# A nanobody interface with a Fusobacterium DUF1904 protein

The target, a DUF1904 domain-containing protein from Fusobacterium: MPHLKVRGLEKKVLIEKSKEIIDGLTEIIQCDRTWFTIEHIDTEYIFDGKIQEGYSFIELYWFERGEEIKKRVAAFLTEKMKEMNGNKDACIIFFPLLGENYCDNGVFF

The starting nanobody: DVQLQASGGGSVQAGGSLRLSCVASQNLFGNTPVGWYRQVPGSQRERVALIFEGYLEYAGSVEGRFTISRDNAKNSIYLQMNNLKPEDSAVYYCRANKGEPYWGQGTQVTVSS

Predicted structure:
Amino acid sequence: MPHLKVRGLEKKVLIEKSKEIIDGLTEIIQCDRTWFTIEHIDTEYIFDGKIQEGYSFIELYWFERGEEIKKRVAAFLTEKMKEMNGNKDACIIFFPLLGENYCDNGVFF
Amino acid sequence: DVQLQASGGGSVQAGGSLRLSCVASQNLFGNTPVGWYRQVPGSQRERVALIFEGYLEYAGSVEGRFTISRDNAKNSIYLQMNNLKPEDSAVYYCRANKGEPYWGQGTQVTVSS
Repeated sequence: MPHLKVRGLEKKVLIEKSKEIIDGLTEIIQCDRTWFTIEHIDTEYIFDGKIQEGYSFIELYWFERGEEIKKRVAAFLTEKMKEMNGNKDACIIFFPLLGENYCDNGVFF
Repeated sequence: DVQLQASGGGSVQAGGSLRLSCVASQNLFGNTPVGWYRQVPGSQRERVALIFEGYLEYAGSVEGRFTISRDNAKNSIYLQMNNLKPEDSAVYYCRANKGEPYWGQGTQVTVSS
């Protein structure tokens, strides 16, 4: 159940890249592609009284697959984010899910 | 309609092993969350194991002793229970979550000291 919240990238660029991202994540995570979601979040960054350009961020909510898989996902997503943002700063933040905290259409995992 | 059939329960001495099986009447276990639960009289059912694709989750009380697995070709899930303790005695239920919960009838596990 990987859920990607994406900030600091243009929506059109993310849409164009989205199939490649899911294809690659599916190979690494071995998860059915129908479980993936990508959310584009319009974001303005504020620093010291000004709007400024910021990092590209992906917050990934997922059921963990161990450290090796996490490192491969981080490397893959970083590569894709830099392709989309013109090789600028990119950050991946991992949020592990527990089945007991996941309620899908009123039914817990 | 969908039916789940659990089997493999029985009586065993502490330190022993059992393997539970659960067979679905239809292709239920594909890419859905499936698990094993247990219940002692007077208590709520508790989840002891969950499998969802490549993700595995276990209750702390069974950590390192129980292993859940799935064979989609046989519409089956399994629970290998090793180093059994008297505290593991319960009725064990399989469950699948496919838009709603589907439960097996349960199989009794009794562990004597």

The site comprised the target's Met1, loops around Asp32 and Phe63, helical Trp35, and the C-terminal stretch from Leu97 to Phe109. Numbering is sequential along each chain, rather than by an antibody scheme. All structures and outcomes below are unverified computational predictions, not measurements.

Each variant was built on, and compared with, the best design so far, called the reference. Mutations always refer to the nanobody.

## The CDR2 contacts and their neighbours

The first mutation, Y55H, replaced a CDR2 tyrosine that lay against target Phe63. The modelled interface improved, and this variant became the reference. His55 kept that contact, also met target Glu64 and hydrogen-bonded to its backbone, probably because the imidazole placed a donor suitably. Nearby, binder Glu53 gained a salt bridge to target Arg65, and binder Glu57 reached target Leu98.

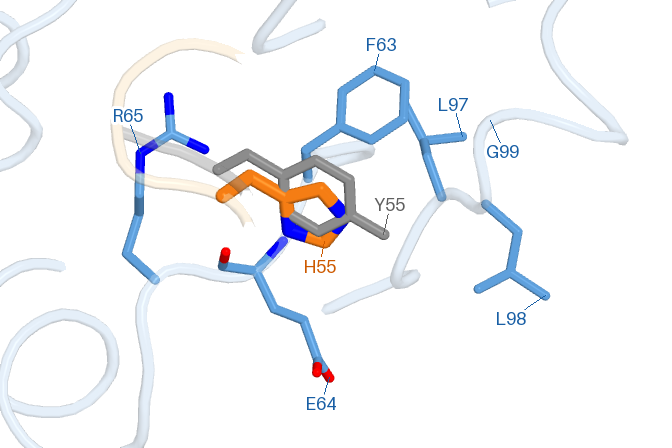
Y55H near target Phe63, Glu64 and Arg65, with the old side chain gray, the new one orange and target residues blue. Dashes in these pictures mark polar contacts in a single prediction; the description keeps to bonds found in a majority of the models.

The next variant combined E53Y, R95Y, G99E and P101Y. Glu53 had contacted target Cys31 and Arg65. In CDR3, Arg95 had hydrogen-bonded to the backbone of target Phe108 and Phe109, while Pro101 and, marginally, Gly99 touched target Val107. Predicted affinity decreased sharply. No reliable placement emerged, perhaps because charged anchors had been lost on both loops.

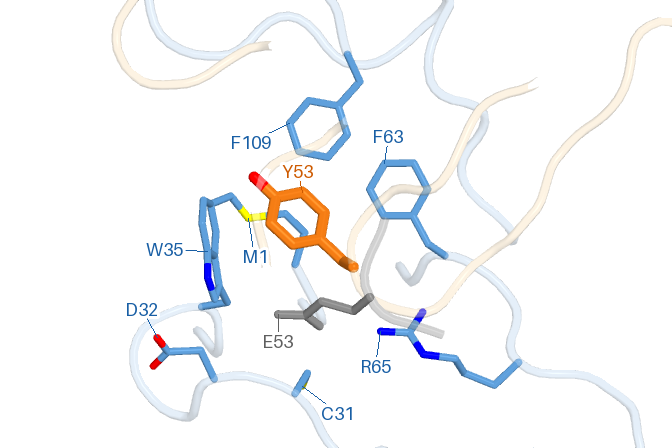
E53Y beside target Cys31, Asp32 and Arg65.

E57G and R95G removed the arginine's side chain together with that of Glu57, which had touched target Leu98 and bonded to the backbone of target Gly99. The pair was predicted to be severely damaging and left the binding geometry uncertain. Glycine offers no side-chain hydrogen bonds and may also have loosened the binder.

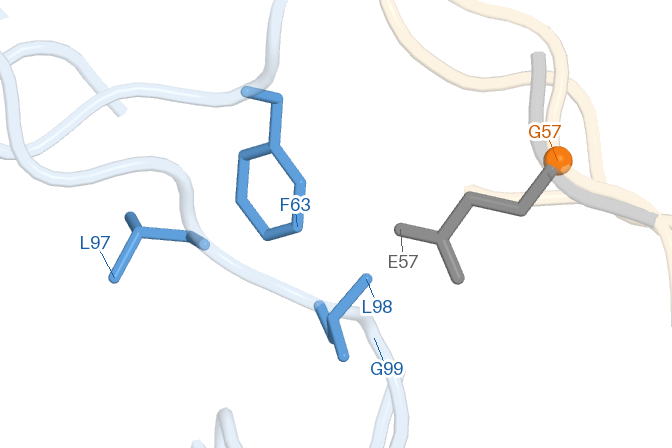
E57G near target Leu98 and Gly99.

G54W and N97Y introduced large aromatics. Gly54 had grazed target Glu64 and Arg65, while Asn97 had contacted target Val107 and bonded to the Phe108 backbone. The modelled interaction got weaker, with no dependable orientation. Tryptophan may have strained a turn suited to glycine, although the pair did not separate the two effects.

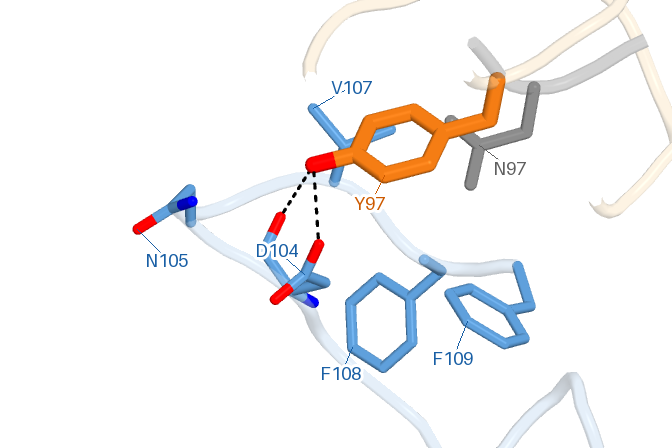
N97Y near target Asp104, Val107 and Phe108.

## The aromatic patch around target Phe109

P33L, F52L, G54Q and R95I changed the glycine and arginine again, along with CDR1 Pro33, which rested on target Phe109, and CDR2 Phe52, which touched target Phe63 and Phe109. The modelled interface deteriorated greatly and could not be resolved with confidence. Losing aromatic packing or the arginine's hydrogen bonds could each have contributed.

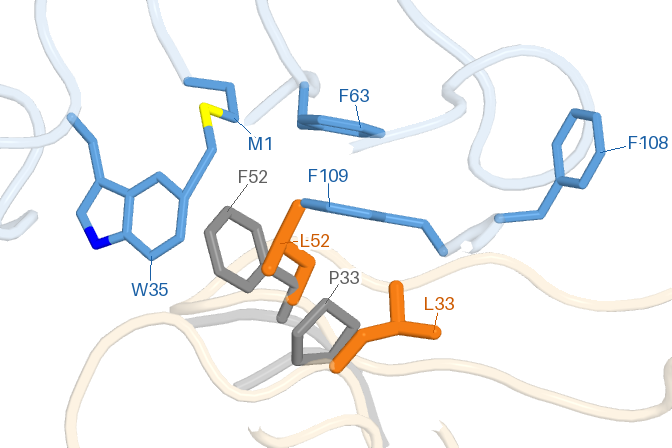
F52L and P33L near target Trp35, Phe63 and Phe109.

F52W, E53K, H55Y and R95N enlarged that phenylalanine, reversed the charge facing target Arg65, and replaced two residues that bonded to the target's backbone. This variant was predicted to bind far more weakly. Its position was unresolved, so repulsion between binder Lys53 and target Arg65 was only one plausible cause.

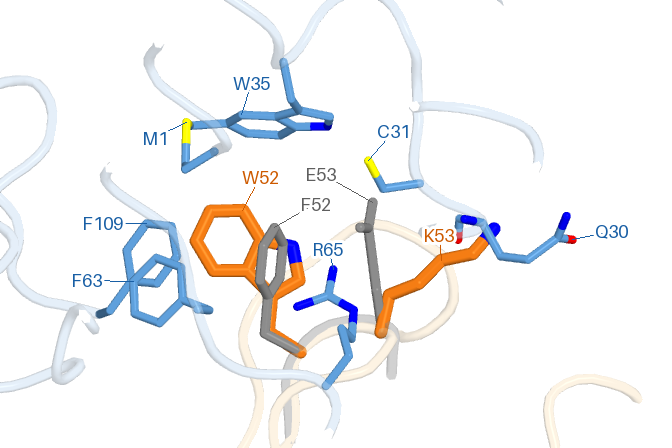
F52W and E53K near target Trp35, Phe63 and Arg65.

## CDR1 and the CDR3 contact with the target's tail

G30D, N31S, N97Y and P101V came together. In CDR1, Gly30 had no persistent contact and Asn31 only brushed target Asp32 and Trp35; Asn97 and Pro101 both lay on target Val107. Predicted affinity increased, and all four mutations entered the reference.

Binder Tyr97 spread over target Asp104, Val107 and Phe109, hydrogen-bonding to both the side chain and backbone of Asp104. A ring tipped with a hydroxyl seemed well suited to this mixed surface. The backbone of binder Ser31 bonded to target Trp35, Val101 kept the Val107 contact, and Asp30 stayed unengaged. No mutation could be credited alone, but the result cast suspicion on G54W in the earlier pair.

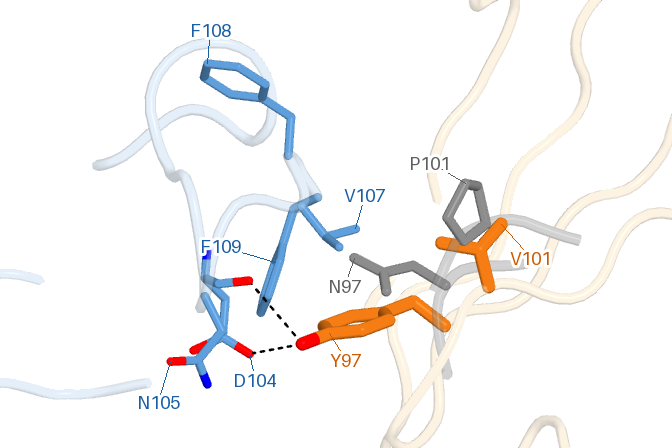
N97Y and P101V beside target Asp104, Val107 and Phe109.

P33G, L50P, E53K and Y97R altered the new tyrosine, the proline on target Phe109, the glutamate paired with target Arg65, and Leu50, which skimmed target Gly99 and Phe109. The modelled interaction got much weaker, and no convincing complex formed. Besides the lost packing and reversed charge, proline at 50 may have distorted a binder strand.

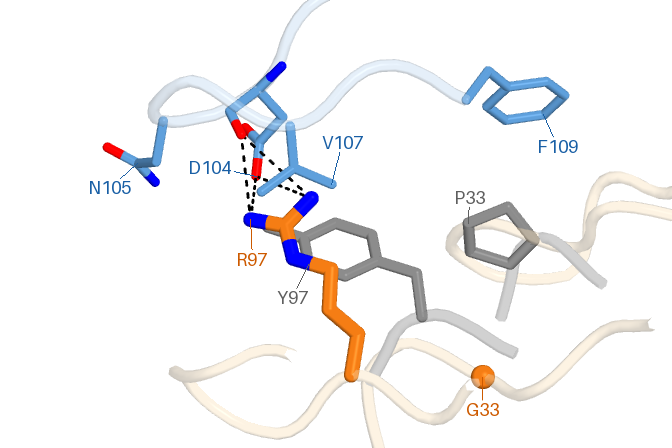
Y97R and P33G near target Asp104, Val107 and Phe109.

S31K alone replaced the serine whose backbone bonded to target Trp35. It was predicted to be tolerated, with essentially no change, and was not retained. Binder Lys31 touched target Asp32 without a salt bridge, and the Trp35 bond disappeared, suggesting an even exchange.

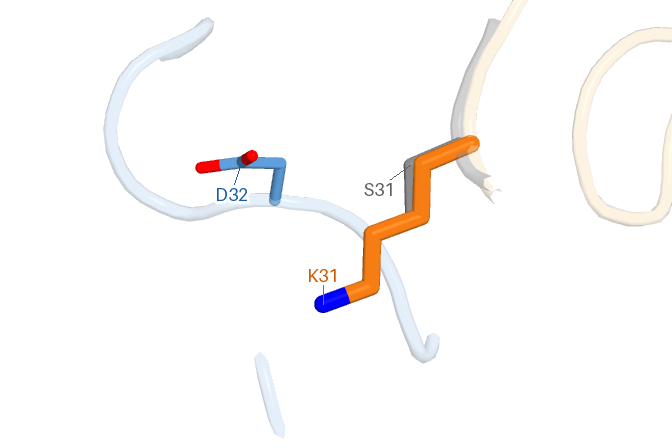
S31K beside target Asp32.

H55Y and Y97N restored two starting residues, replacing the histidine bonded to target Glu64 and the tyrosine bonded to target Asp104. Predicted affinity decreased. Tyr55 touched target Phe63 and Glu64 without the hydrogen bond, Asn97 returned to target Val107 and Phe108, and binder Val101 lost its contact. Both the missing bonds and the reduced packing probably mattered.

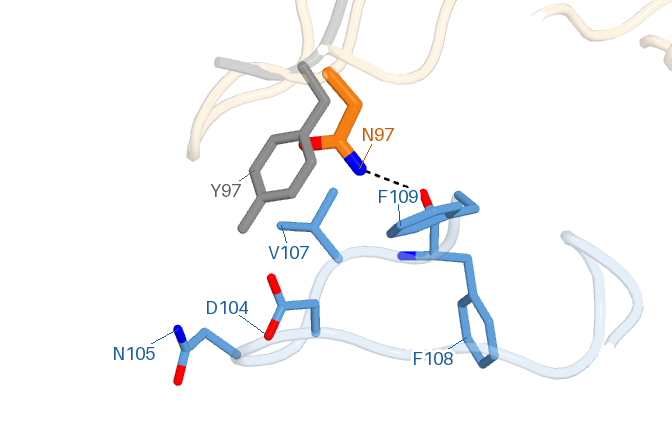
Y97N near target Asp104, Val107 and Phe108.

L50I and Y97W were chemically conservative changes to the leucine at the edge of target Phe109 and the tyrosine spanning target Asp104 to Phe109. They were predicted to be highly damaging, with no trustworthy arrangement of the partners. Tryptophan lacks the hydroxyl and isoleucine branches nearer the backbone, so either might have spoiled the fit.

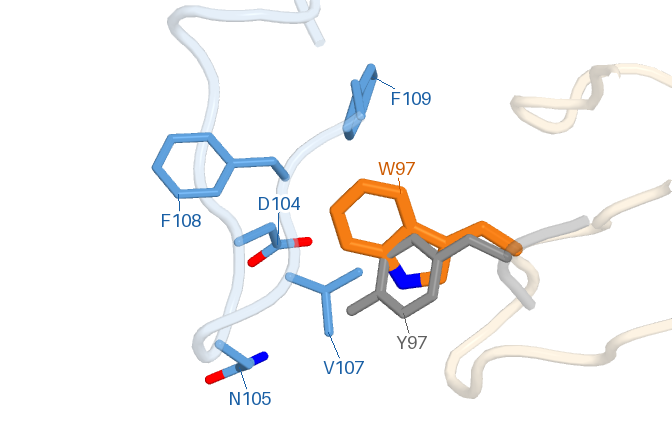
Y97W near target Asp104, Val107 and Phe109.

T32I, H55Y, Y97N and K98Y repeated the double reversion and also changed Thr32 and Lys98, neither of which had a lasting target contact. The modelled interface deteriorated. Binder Ile32 and Tyr98 remained unengaged, so they apparently offered nothing to offset the lost bonds to target Glu64 and Asp104. Binder Glu57 and Val101 also lost packing.

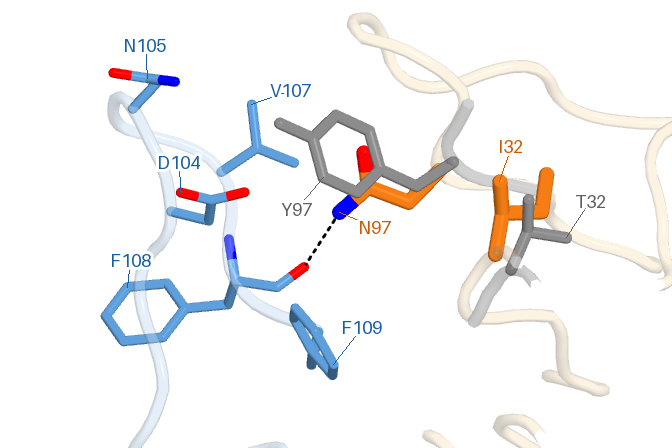
Y97N and T32I, with target Asp104, Val107 and Phe108.

## The surface from target Trp35 to Leu98

L50E, F52H, R95L and V101I affected the leucine bordering target Phe109, the phenylalanine among target Trp35, Phe63 and Phe109, the arginine bonded to target Phe108, and the valine on target Val107. Predicted affinity fell steeply, and the docking was indeterminate. Polar groups at 50 and 52 probably suited the aromatic patch poorly, while leucine could not reproduce the arginine's bond.

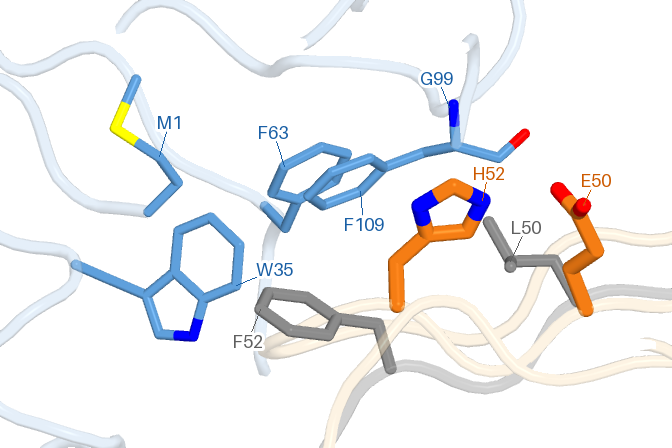
F52H and L50E near target Trp35, Phe63 and Phe109.

V34A and H55W changed a CDR1 valine with no stable target contact and the histidine that touched target Phe63 and bonded to Glu64. This variant was predicted to bind more tightly and became the reference. Trp55 gave up the hydrogen bond but covered target Phe63, Glu64 and Leu98, so broader packing apparently compensated. Binder Ser31, framework Arg47 and Leu50 also gained packing with target Asp32, Glu100 and Phe109, respectively. Ala34 made no steady contact, although an indirect contribution remained possible.

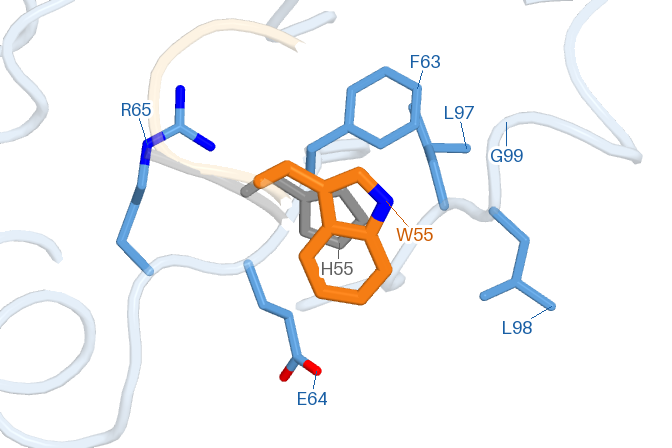
H55W beside target Phe63, Glu64 and Leu98.

S31T, E53S, E57Y and R95S replaced four polar contact residues. Ser31 had engaged target Asp32 and Trp35; Glu53, target Cys31, Asp32 and Arg65; Glu57, target Leu98 through Glu100; and Arg95, target Phe108. The modelled interaction got far weaker, leaving no credible binding mode. The serines were probably too short to maintain the original bonds, and any relief of repulsion between binder Glu57 and target Glu100 did not rescue the variant.

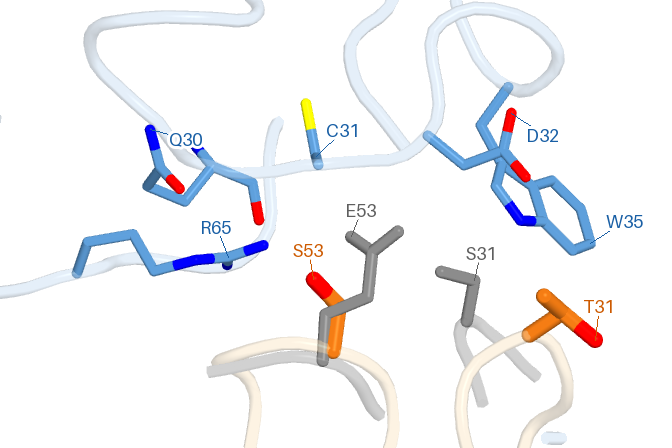
E53S and S31T near target Asp32, Trp35 and Arg65.

S31D, E53Q, W55Y and Y97N altered the residues facing target Trp35, Arg65, Leu98 and Asp104, respectively. The combination was predicted to be strongly damaging. Binder Asp31 sat near the like-charged target Asp32, and Gln53 retained only target Cys31, losing the salt bridge. Tyr55 touched just target Phe63, Asn97 did not reach target Asp104, and binder Arg47, Leu50 and Glu57 lost packing. These losses probably accumulated.

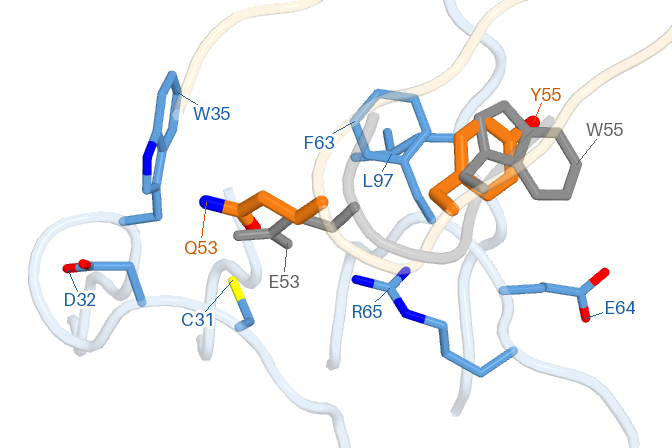
W55Y and E53Q near target Cys31, Phe63 and Arg65.

## What the target favors

The best design carried G30D, N31S, V34A, Y55W, N97Y and P101V. It was predicted to bind far more tightly than the start, with moderate confidence in its interface.

Its sequence: DVQLQASGGGSVQAGGSLRLSCVASQNLFDSTPAGWYRQVPGSQRERVALIFEGWLEYAGSVEGRFTISRDNAKNSIYLQMNNLKPEDSAVYYCRAYKGEVYWGQGTQVTVSS

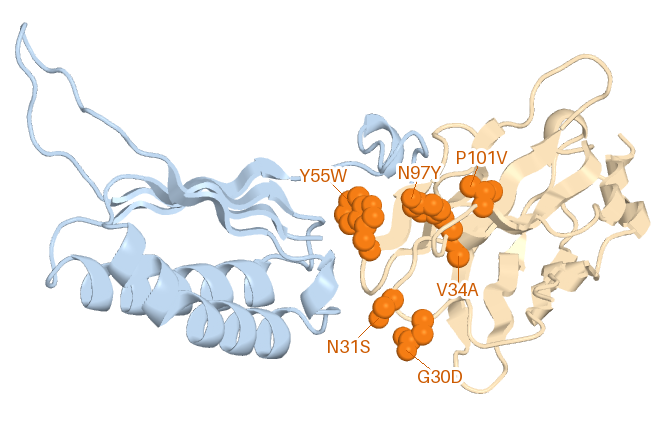
The final complex, with the target pale blue, the binder pale orange and side chains that differ from the start as orange spheres.

The predictions favored a hydrophobic centre, with binder Pro33, Leu50 and Phe52 against target Phe109, and Phe52 also reaching target Met1, Trp35 and Phe63. On one side, they favored tryptophan at 55 across target Phe63 and Leu98, with histidine as an alternative to the starting tyrosine. On the other, they favored tyrosine at 97 bonding to target Asp104, with Val101 on target Val107.

Around this centre, the preferred designs kept Glu53 opposite target Arg65, and Arg47, Glu57 and Arg95 bonded to the target's backbone. Position 31 accepted serine or lysine, whereas an acid there faced target Asp32. The predictions argued against removing the charge at 53, replacing Arg95, enlarging Gly54 or making the centre polar, although each of these changes was tested only alongside others.